Side-chain changes in a minibinder against an Armillaria protein

The target is a NACHT-NTPase and P-loop NTPases N-terminal domain-containing protein from the fungus Armillaria, possibly just one domain of it. Its site is a helical surface of mixed hydrophobic and polar residues, against which a 78-residue minibinder lays two helices. All structures and binding effects here are computed, not measured, and may be mistaken.

Target sequence: MADIASSIPSLLGKLGIVVQYLKDVKDAPKERDKLLRELRYLDIYLPPIKNLISYSSNDDAWLATLQQLHHRFKKISVILDWLKDKLRDESVKRPWKLRWPFTKEDVADDLYRIKRFKTSVLGAMQHDNKALLRVMQETLGKVNGNVKRIAENRYVTRQIQKVEKETKMAEWIASQVTGPEIIMSRASRSERREAQSTPTLKHGQSLHR

Starting binder: MRDDDDDDDDDDDRRRRRRIRSQIDDLSPLINSMQPDVDSAAPGTGSGSPHRTNQIFQQFLDIVDTVIDVQFEIDDSS

In silico complex, binder last:
């Protein structure tokens, strides 16, 4: 007896995992971006719907309409699990380079079902102007409050992920081979010291003589 | 220090975020103004317009599309 109220948080958790894997795929075809776009749509509007459900009566008409879509929520959950499992299996096979494991037919079928789900959920909201207006208000509020934080967090996160990925690869290599000195390669510190002390820019001209 | 290249990227991001924020600021009052029509059935000429709700919803979807486009552009410039 799965309830829509419990289904949305579960989908959001799976969405986050699948989105992160899809972003990490190297040399991905255009289908990766088509999937990401649809999944990011879901990630934007499902959280406000989850919140609205928490504050709504079970008697509300829009919620009853949404409950009639329970089987579509289940189908999306199965699709997300399948995407996650395929990408996770590929990441285990090739930990250094995540490759695209899907056929064009797989992606086309998944995209079709995700788009139908999006249309069905938004259509249910359109039958109740009050619910639709509240979801739009909450979504705009979150987007507005997060726009700067999302851009800053993504920049910082990308720098951290880049360093962590390089560090994990170096540590993995060191654990398969001998030589902790490979991890302690500090040649960049020496290069960095020379670069800082001999920039041809303003610092090299700090001699006012 | 560094070239102005980093400053240009920051300006583009700030301009995009300001544009999204401006679109939100334009749309929020329209959404809020539609709520008072529920209390009174006769707020002038004609009942609450389905066309107005559809227009607001399309503007909302356009904002969401823009946010997603910005996300992809940031990802691609990594």
């Amino acid at each position: 007896m799965a309830d829509i109220a419990s289904s949305i948080p579960s989908l959001l958790g799976k969405l986050g995992i699948v989105v992160q894997y899809l972003k990490d795929v190297k040399d991905a075809p255009k289908e990766r971006d088509k999937l990401l776009r649809e999944l990011r749509y879901l990630d934007i509007y499902l959280p406000p719907i989850k919140n609205l459900i928490s504050y709504s009566s079970n008697d509300d008409a829009w919620l009853a309409t949404l409950q009639q879509l329970h089987h579509r929520f289940k189908k999306i959950s199965v699709i997300l699990d399948w995407l996650k499992d395929k990408l996770r299996d590929e990441s285990v096979k090739r930990p250094w380079k995540l490759r695209w494991p899907f056929t064009k037919e797989d992606v086309a079928d998944d995209l079709y079902r995700i788009k139908r789900f999006k249309t069905s959920v938004l259509g249910a909201m359109q039958h109740d102007n009050k619910a639709l207006l509240r979801v739009m208000q909450e979504t705009l509020g979150k987007v507005n409050g997060n726009v700067k934080r999302i851009a800053e967090n993504r920049y910082v996160t990308r720098q951290i992920q880049k360093v962590e990925k390089e560090t994990k690869m170096a540590e993995w290599i060191a654990s398969q081979v001998t030589g902790p000195e490979i991890i302690m390669s500090r040649a960049s510190r020496s290069e960095r010291r020379e670069a800082q002390s001999t920039p041809t820019l303003k610092h090299g001209q700090s001699l006012h003589r | 220090m560094r070239d102005d290249d980093d400053d240009d990227d920051d300006d583009d991001d700030r301009r995009r975020r300001r544009r999204i924020r401006s679109q939100i600021d334009d749309l929020s009052p329209l959404i809020n103004s539609m709520q008072p029509d529920v209390d009174s059935a006769a707020p002038g000429t004609g009942s609450g317009s389905p066309h107005r709700t559809n227009q607001i919803f399309q503007q909302f979807l356009d904002i969401v599309d823009t946010v997603i486009d910005v996300q992809f552009e940031i990802d691609d410039s990594s």

Each variant is made from the best design so far and compared with it. Changed residues always belong to the binder.

1. F57→T, F60→N, Q71→D and F72→Q alter helix 2. F57 and F60 pack around target M136, Q71 against target R40, and F72 against target D33, L36 and R37. The predicted effect is weaker binding, and the variant is dropped. No reliable pose emerges, perhaps because smaller, polar side chains cannot cover the same surface.

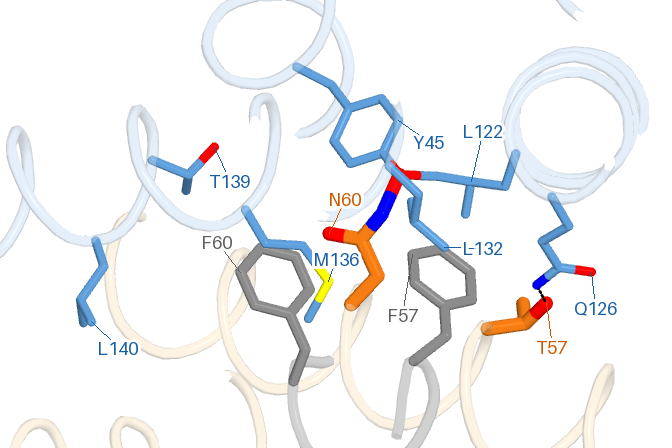
F60→N and F57→T near target L122, M136 and L140, with old side chains gray, new ones orange and target residues blue. Throughout, dashed lines are the polar contacts of just the one model drawn; a bond that most other predictions lack is treated as absent in the text.

2. T53→V replaces a helix 2 threonine that grazes target N129 and L132. Predicted binding goes up, and the change is kept. V53 rests on target N129, and the pose shifts, bringing binder V38 onto target L133 and binder F60 and V64 onto target Y45. Exchanging a hydroxyl for a methyl group probably favors this closer packing.

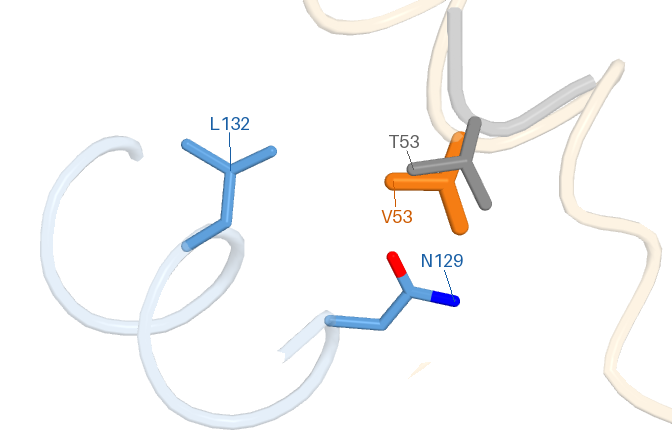
T53→V beside target N129 and L132.

3. D65→Y replaces a helix 2 aspartate hydrogen-bonded to target Y41. Against the best design so far, it is expected to lose on binding and is discarded. Y65 packs on target Y41 without the hydrogen bond. Its bulk may drive the accompanying shift, which adds contacts elsewhere but separates binder I24 from target L140.

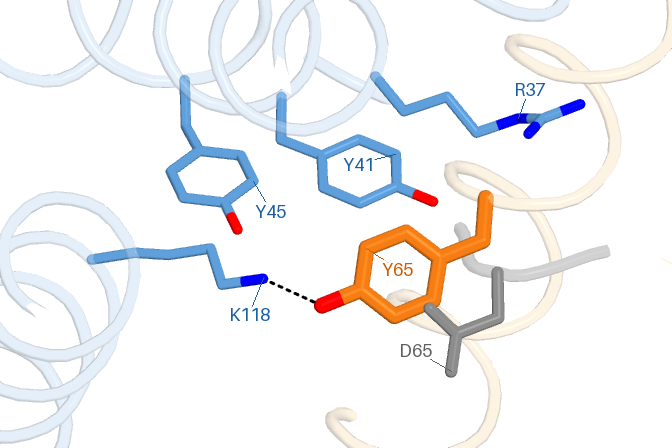
D65→Y near target R37, Y41 and Y45.

4. D39→Y changes a helix 1 residue that brushes target K130, while D65→V replaces the hydrogen-bond partner of target Y41. The pair is predicted to render the binder far less potent and is set aside. The binder cannot be placed with confidence. Losing acidic groups near a basic surface could contribute, but neither change is isolated.

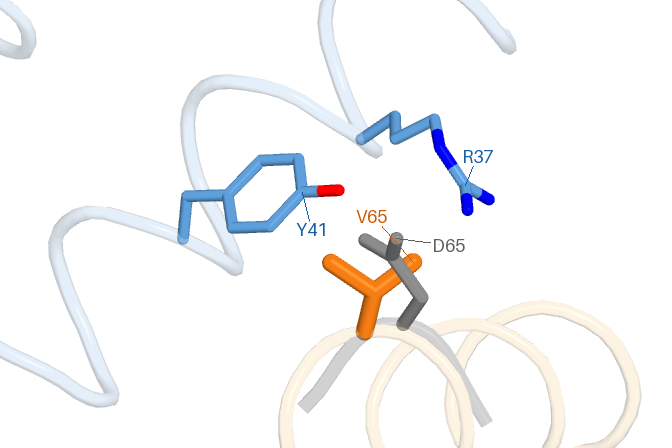
D65→V near target R37 and Y41, overlaid on the earlier pose.

5. R21→L, I31→Y and N32→T alter helix 1, and D75→Q helix 2. R21 skims target N144, I31 packs on target L133 and M136, N32 hydrogen-bonds to target Q137, and D75 pairs with target K23 and R40. Checked in silico, the variant looks like a large downgrade and is rejected. It has no dependable pose; one possibility is that tyrosine crowds position 31.

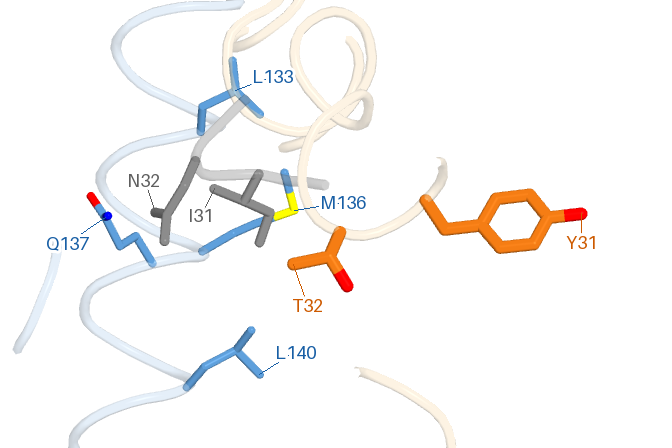
I31→Y and N32→T near target L133, M136 and Q137, overlaid on the earlier pose.

6. I24→H, F57→K, F60→I and D75→Y replace a contact with target L140 and N144, both rings around target M136, and the salt bridges to target K23 and R40. The computed effect is much weaker binding, so the variant is dropped. Its placement is uncertain. Histidine and lysine plausibly suit this hydrophobic patch poorly.

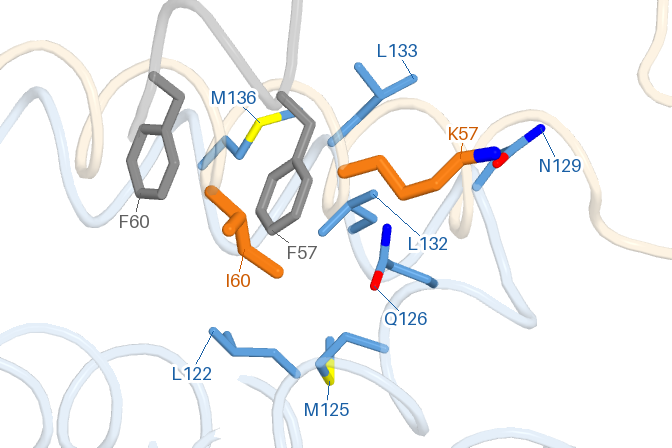
F60→I and F57→K near target L122, L132 and M136, overlaid on the earlier pose.

7. F72→T removes the helix 2 ring lying on target D33, L36 and R37. Predicted binding stays about level, and F72 is retained. T72 hydrogen-bonds to target R40, while binder D76 pairs with target R32 but approaches the like-charged target D33. Polar gains may offset lost packing, suggesting that this ring is dispensable.

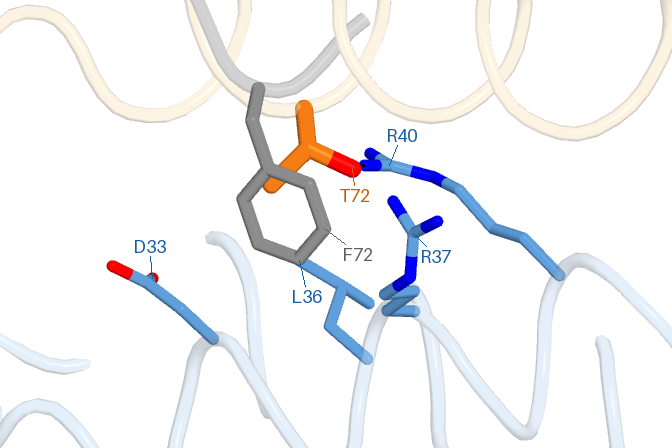
F72→T beside target D33, L36, R37 and R40.

8. F57→M and I68→S alter helix 2, where F57 touches target Q126, L132 and M136, and I68 sits among target R37, R40, Y41 and I44. The pair loses to the best design so far on modelled binding and is discarded. No trustworthy pose results. Serine may leave a gap, and flexible methionine may imitate a ring poorly.

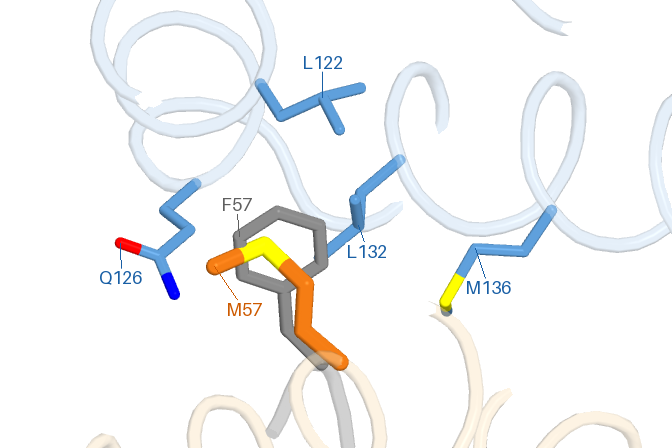
F57→M near target L122, Q126, L132 and M136.

9. R17→N, F60→K and D69→N span both helices. R17 lies along target V147 and A151, F60 contacts target Y45, M136, T139 and L140, and D69 pairs with target R37. The changes are predicted to render the binder much less potent and are rejected. The pose is unresolved, and burying lysine's charge is a plausible cause.

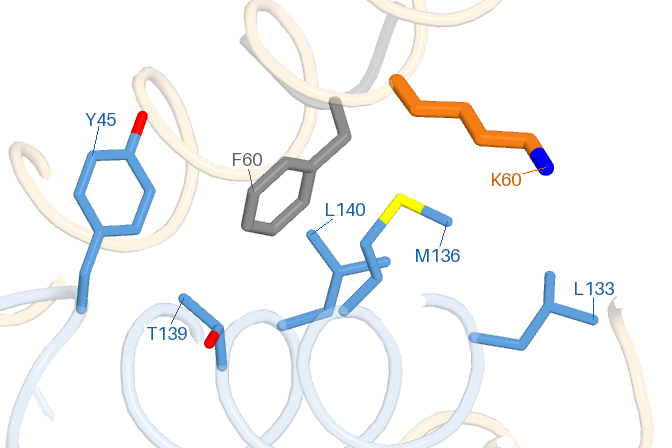
F60→K near target Y45, M136 and L140, overlaid on the earlier pose.

10. D13→I, R18→A and D39→N alter helix 1. D13 and D39 only graze target R154 and K130, respectively, and R18 has no lasting contact. In silico the variant looks like an upgrade, and all three changes are kept. I13 and binder I74 now pack on target R154, and binder S77 gains a backbone hydrogen bond with target R158. A18 and N39 gain nothing, so packing along arginine's hydrocarbon stem is a possible, though unisolated, explanation.

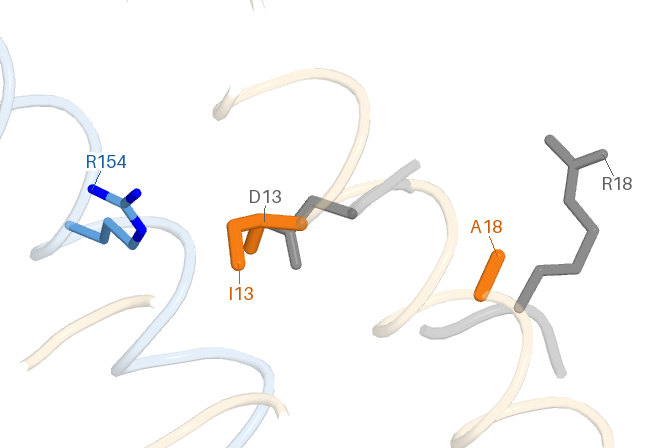
D13→I and R18→A, with target R154.

11. I13→L, N39→A, N54→T and F72→W replace the packing on target R154, glancing contacts with target K130 and Q126, and the ring on target D33, L36 and R37. The expected effect is far weaker binding, and the variant is dropped. No credible pose remains to show why, although tryptophan may be too large.

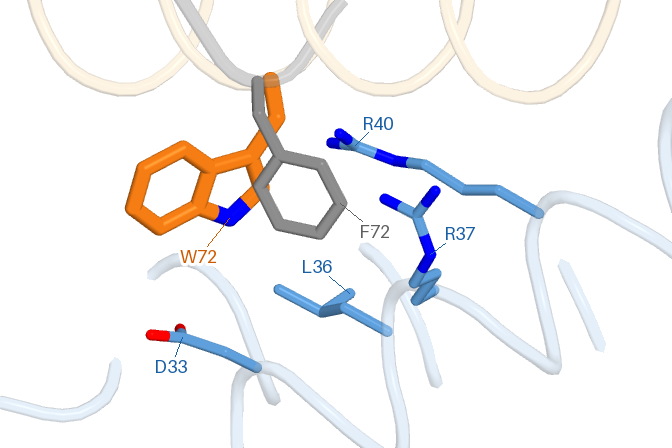
F72→W beside target D33, L36, R37 and R40.

12. F60→L, L61→F and I63→V alter the middle of helix 2. F60 spans target Y45, M136, T139 and L140, L61 touches target Y45, and I63 target L140. Predicted binding goes down, and the variant is set aside. F61 reaches target Y41, Y45 and L122, but L60 loses target Y45 and V63 loses target L140. The added ring apparently cannot compensate for shrinking its neighbors.

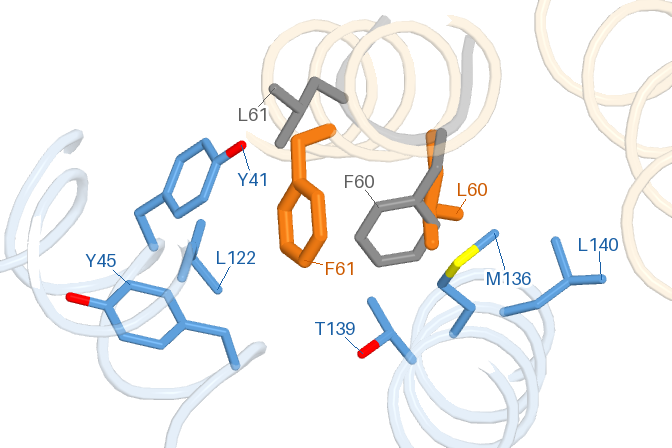
F60→L and L61→F near target Y41, Y45, M136 and L140.

13. M34→A, Q35→L and N39→D alter helix 1, and V70→I helix 2. M34 packs on target L133, Q35 hydrogen-bonds to target Q137, N39 skims target K130, and V70 has no stable partner. The variant beats the best design so far on computed binding and replaces it. A34 and L35 both meet target L133, the restored D39 forms a salt bridge with target K130, and I70 reaches target I150. Hydrophobic packing and charge pairing may both contribute.

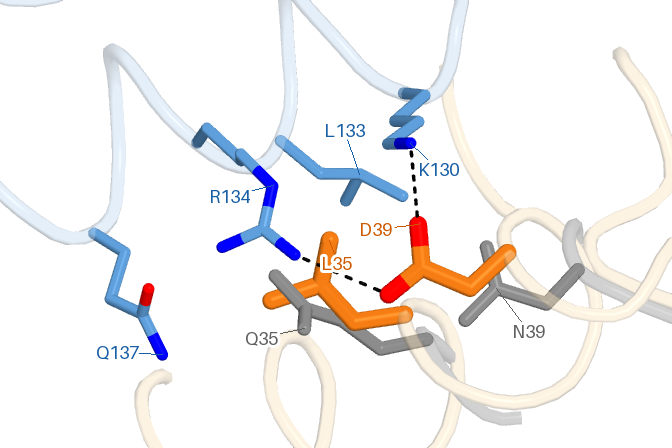
Q35→L and N39→D near target K130, L133, R134 and Q137.

14. R2→S, F72→I, D76→N and S77→L alter the binder's ends. R2 and D76 lack persistent contacts, F72 touches target D33, L36, R37 and R40, and S77 hydrogen-bonds to target R154. The changes are predicted to leave potency about the same and are not adopted. In a shifted pose, I72 keeps most of the ring's packing and N76 hydrogen-bonds to target R32 and D33, perhaps balancing the bond lost at position 77.

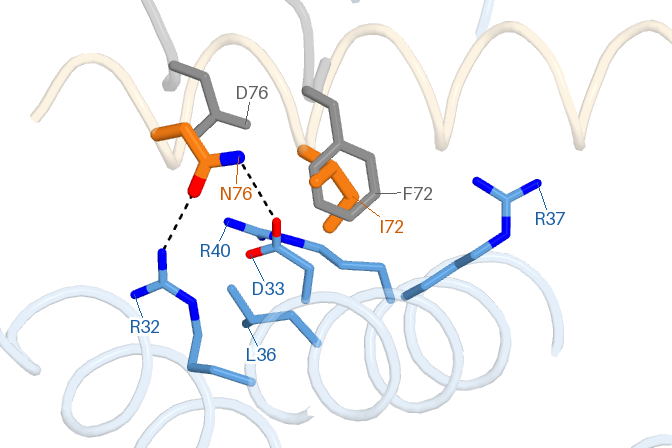
F72→I and D76→N near target R32, D33, L36 and R37.

15. I56→L rebranches a helix 2 side chain resting on target L133 and M136. Checked in silico, it makes little difference, and I56 stays. L56 only brushes those residues, suggesting that a close fit here matters little.

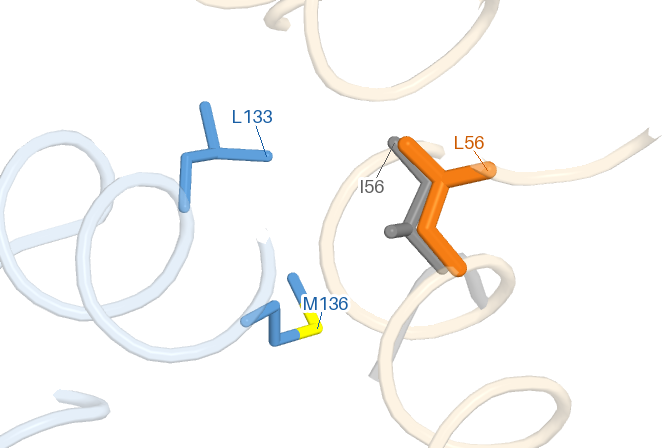
I56→L beside target L133 and M136.

16. D10→E, D65→G, D75→N and S78→A span the binder. D10 pairs with target R154, D65 hydrogen-bonds to target Y41, D75 pairs with target K23 and R40, and S78 has no regular contact. Binding is predicted to become neither stronger nor weaker, and the variant is not kept. The longer E10 reaches both target R154 and R158, and A78 forms a backbone hydrogen bond with target Q161. These gains may offset the polar bonds lost at positions 65 and 75, so neither aspartate appears essential.

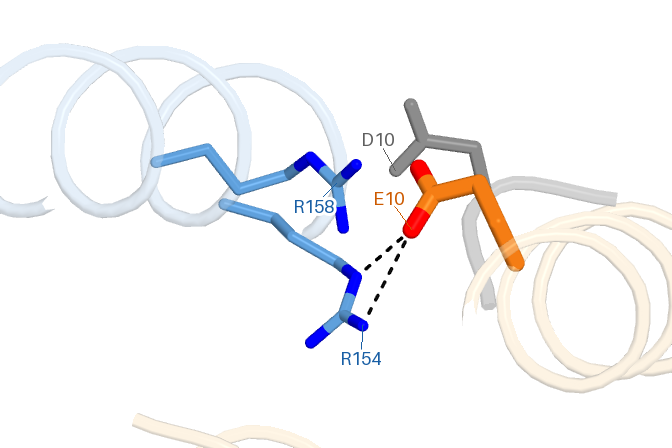
D10→E beside target R154 and R158.

17. G44→P changes a residue in the loop between the helices, with no sustained target contact. Predicted binding goes up, and the change is kept. P44 makes no steady contact either, and binder F72 loses target R40, so contacts do not explain the gain. Proline may stiffen the loop and help position the helices.

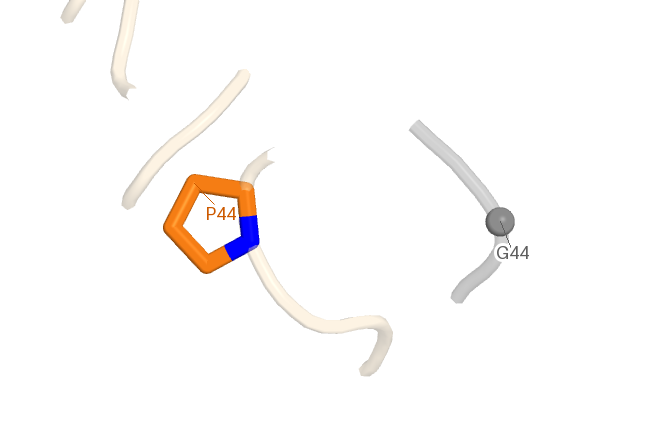
G44→P, with the old binder overlaid on the new pose and no target residue close enough to draw.

18. I24→L and I31→V alter helix 1, where I24 packs on target L140 and N144, and I31 on target L133, M136 and Q137. The pair is expected to win on binding against the best design so far and is kept. L24 additionally reaches target V143, while V31 gives up target M136. Together they may seat the helix better.

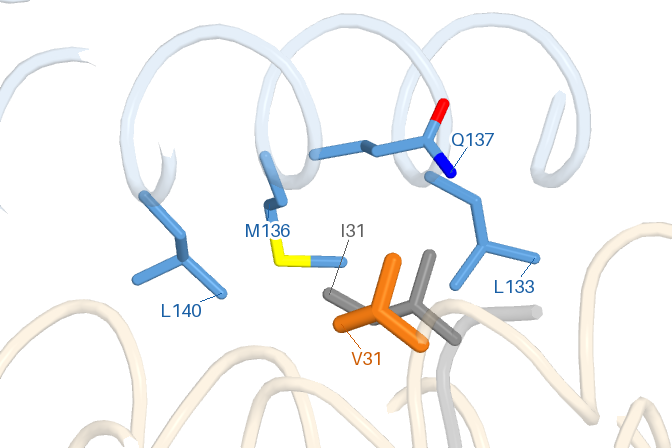
I31→V near target L133, M136, Q137 and L140.

This last variant is the best overall, and is predicted to bind far better than the starting design, with a confidently modelled interface.

Final binder: MRDDDDDDDDDDIRRRRARIRSQLDDLSPLVNSALPDVDSAAPPTGSGSPHRVNQIFQQFLDIVDTVIDIQFEIDDSS

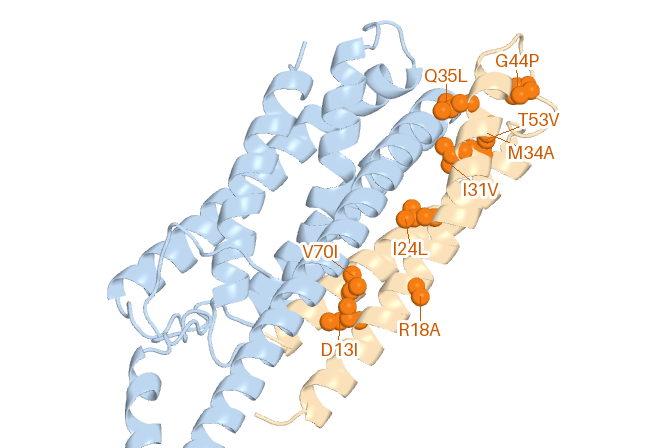
The final complex, with the target pale blue, the binder pale orange and side chains that differ from the start as orange spheres.

The predictions favor a hydrophobic core against target L133, M136, L140 and V143. Binder F57 and F60 supply aromatic rings, surrounded by aliphatic side chains at 24, 31, 35, 53 and 63. Binder V64 and I68 cover target Y41 and I44, while I13 and I70 extend the packing to target R154 and I150. At the margins, the favored design sets acidic D10, D39, D69 and D75 against target R154, K130, R37 and R40, respectively, and carries proline at loop position 44. Binder positions 56 and 72 tolerate some substitution.

The predictions disfavor tyrosine at 65, and variants that put polar, charged or smaller residues at 57, 60 or 68, or bulky rings at 24 or 31. Apart from position 65, these cautions rest on combined changes, so the cost of each alone remains uncertain.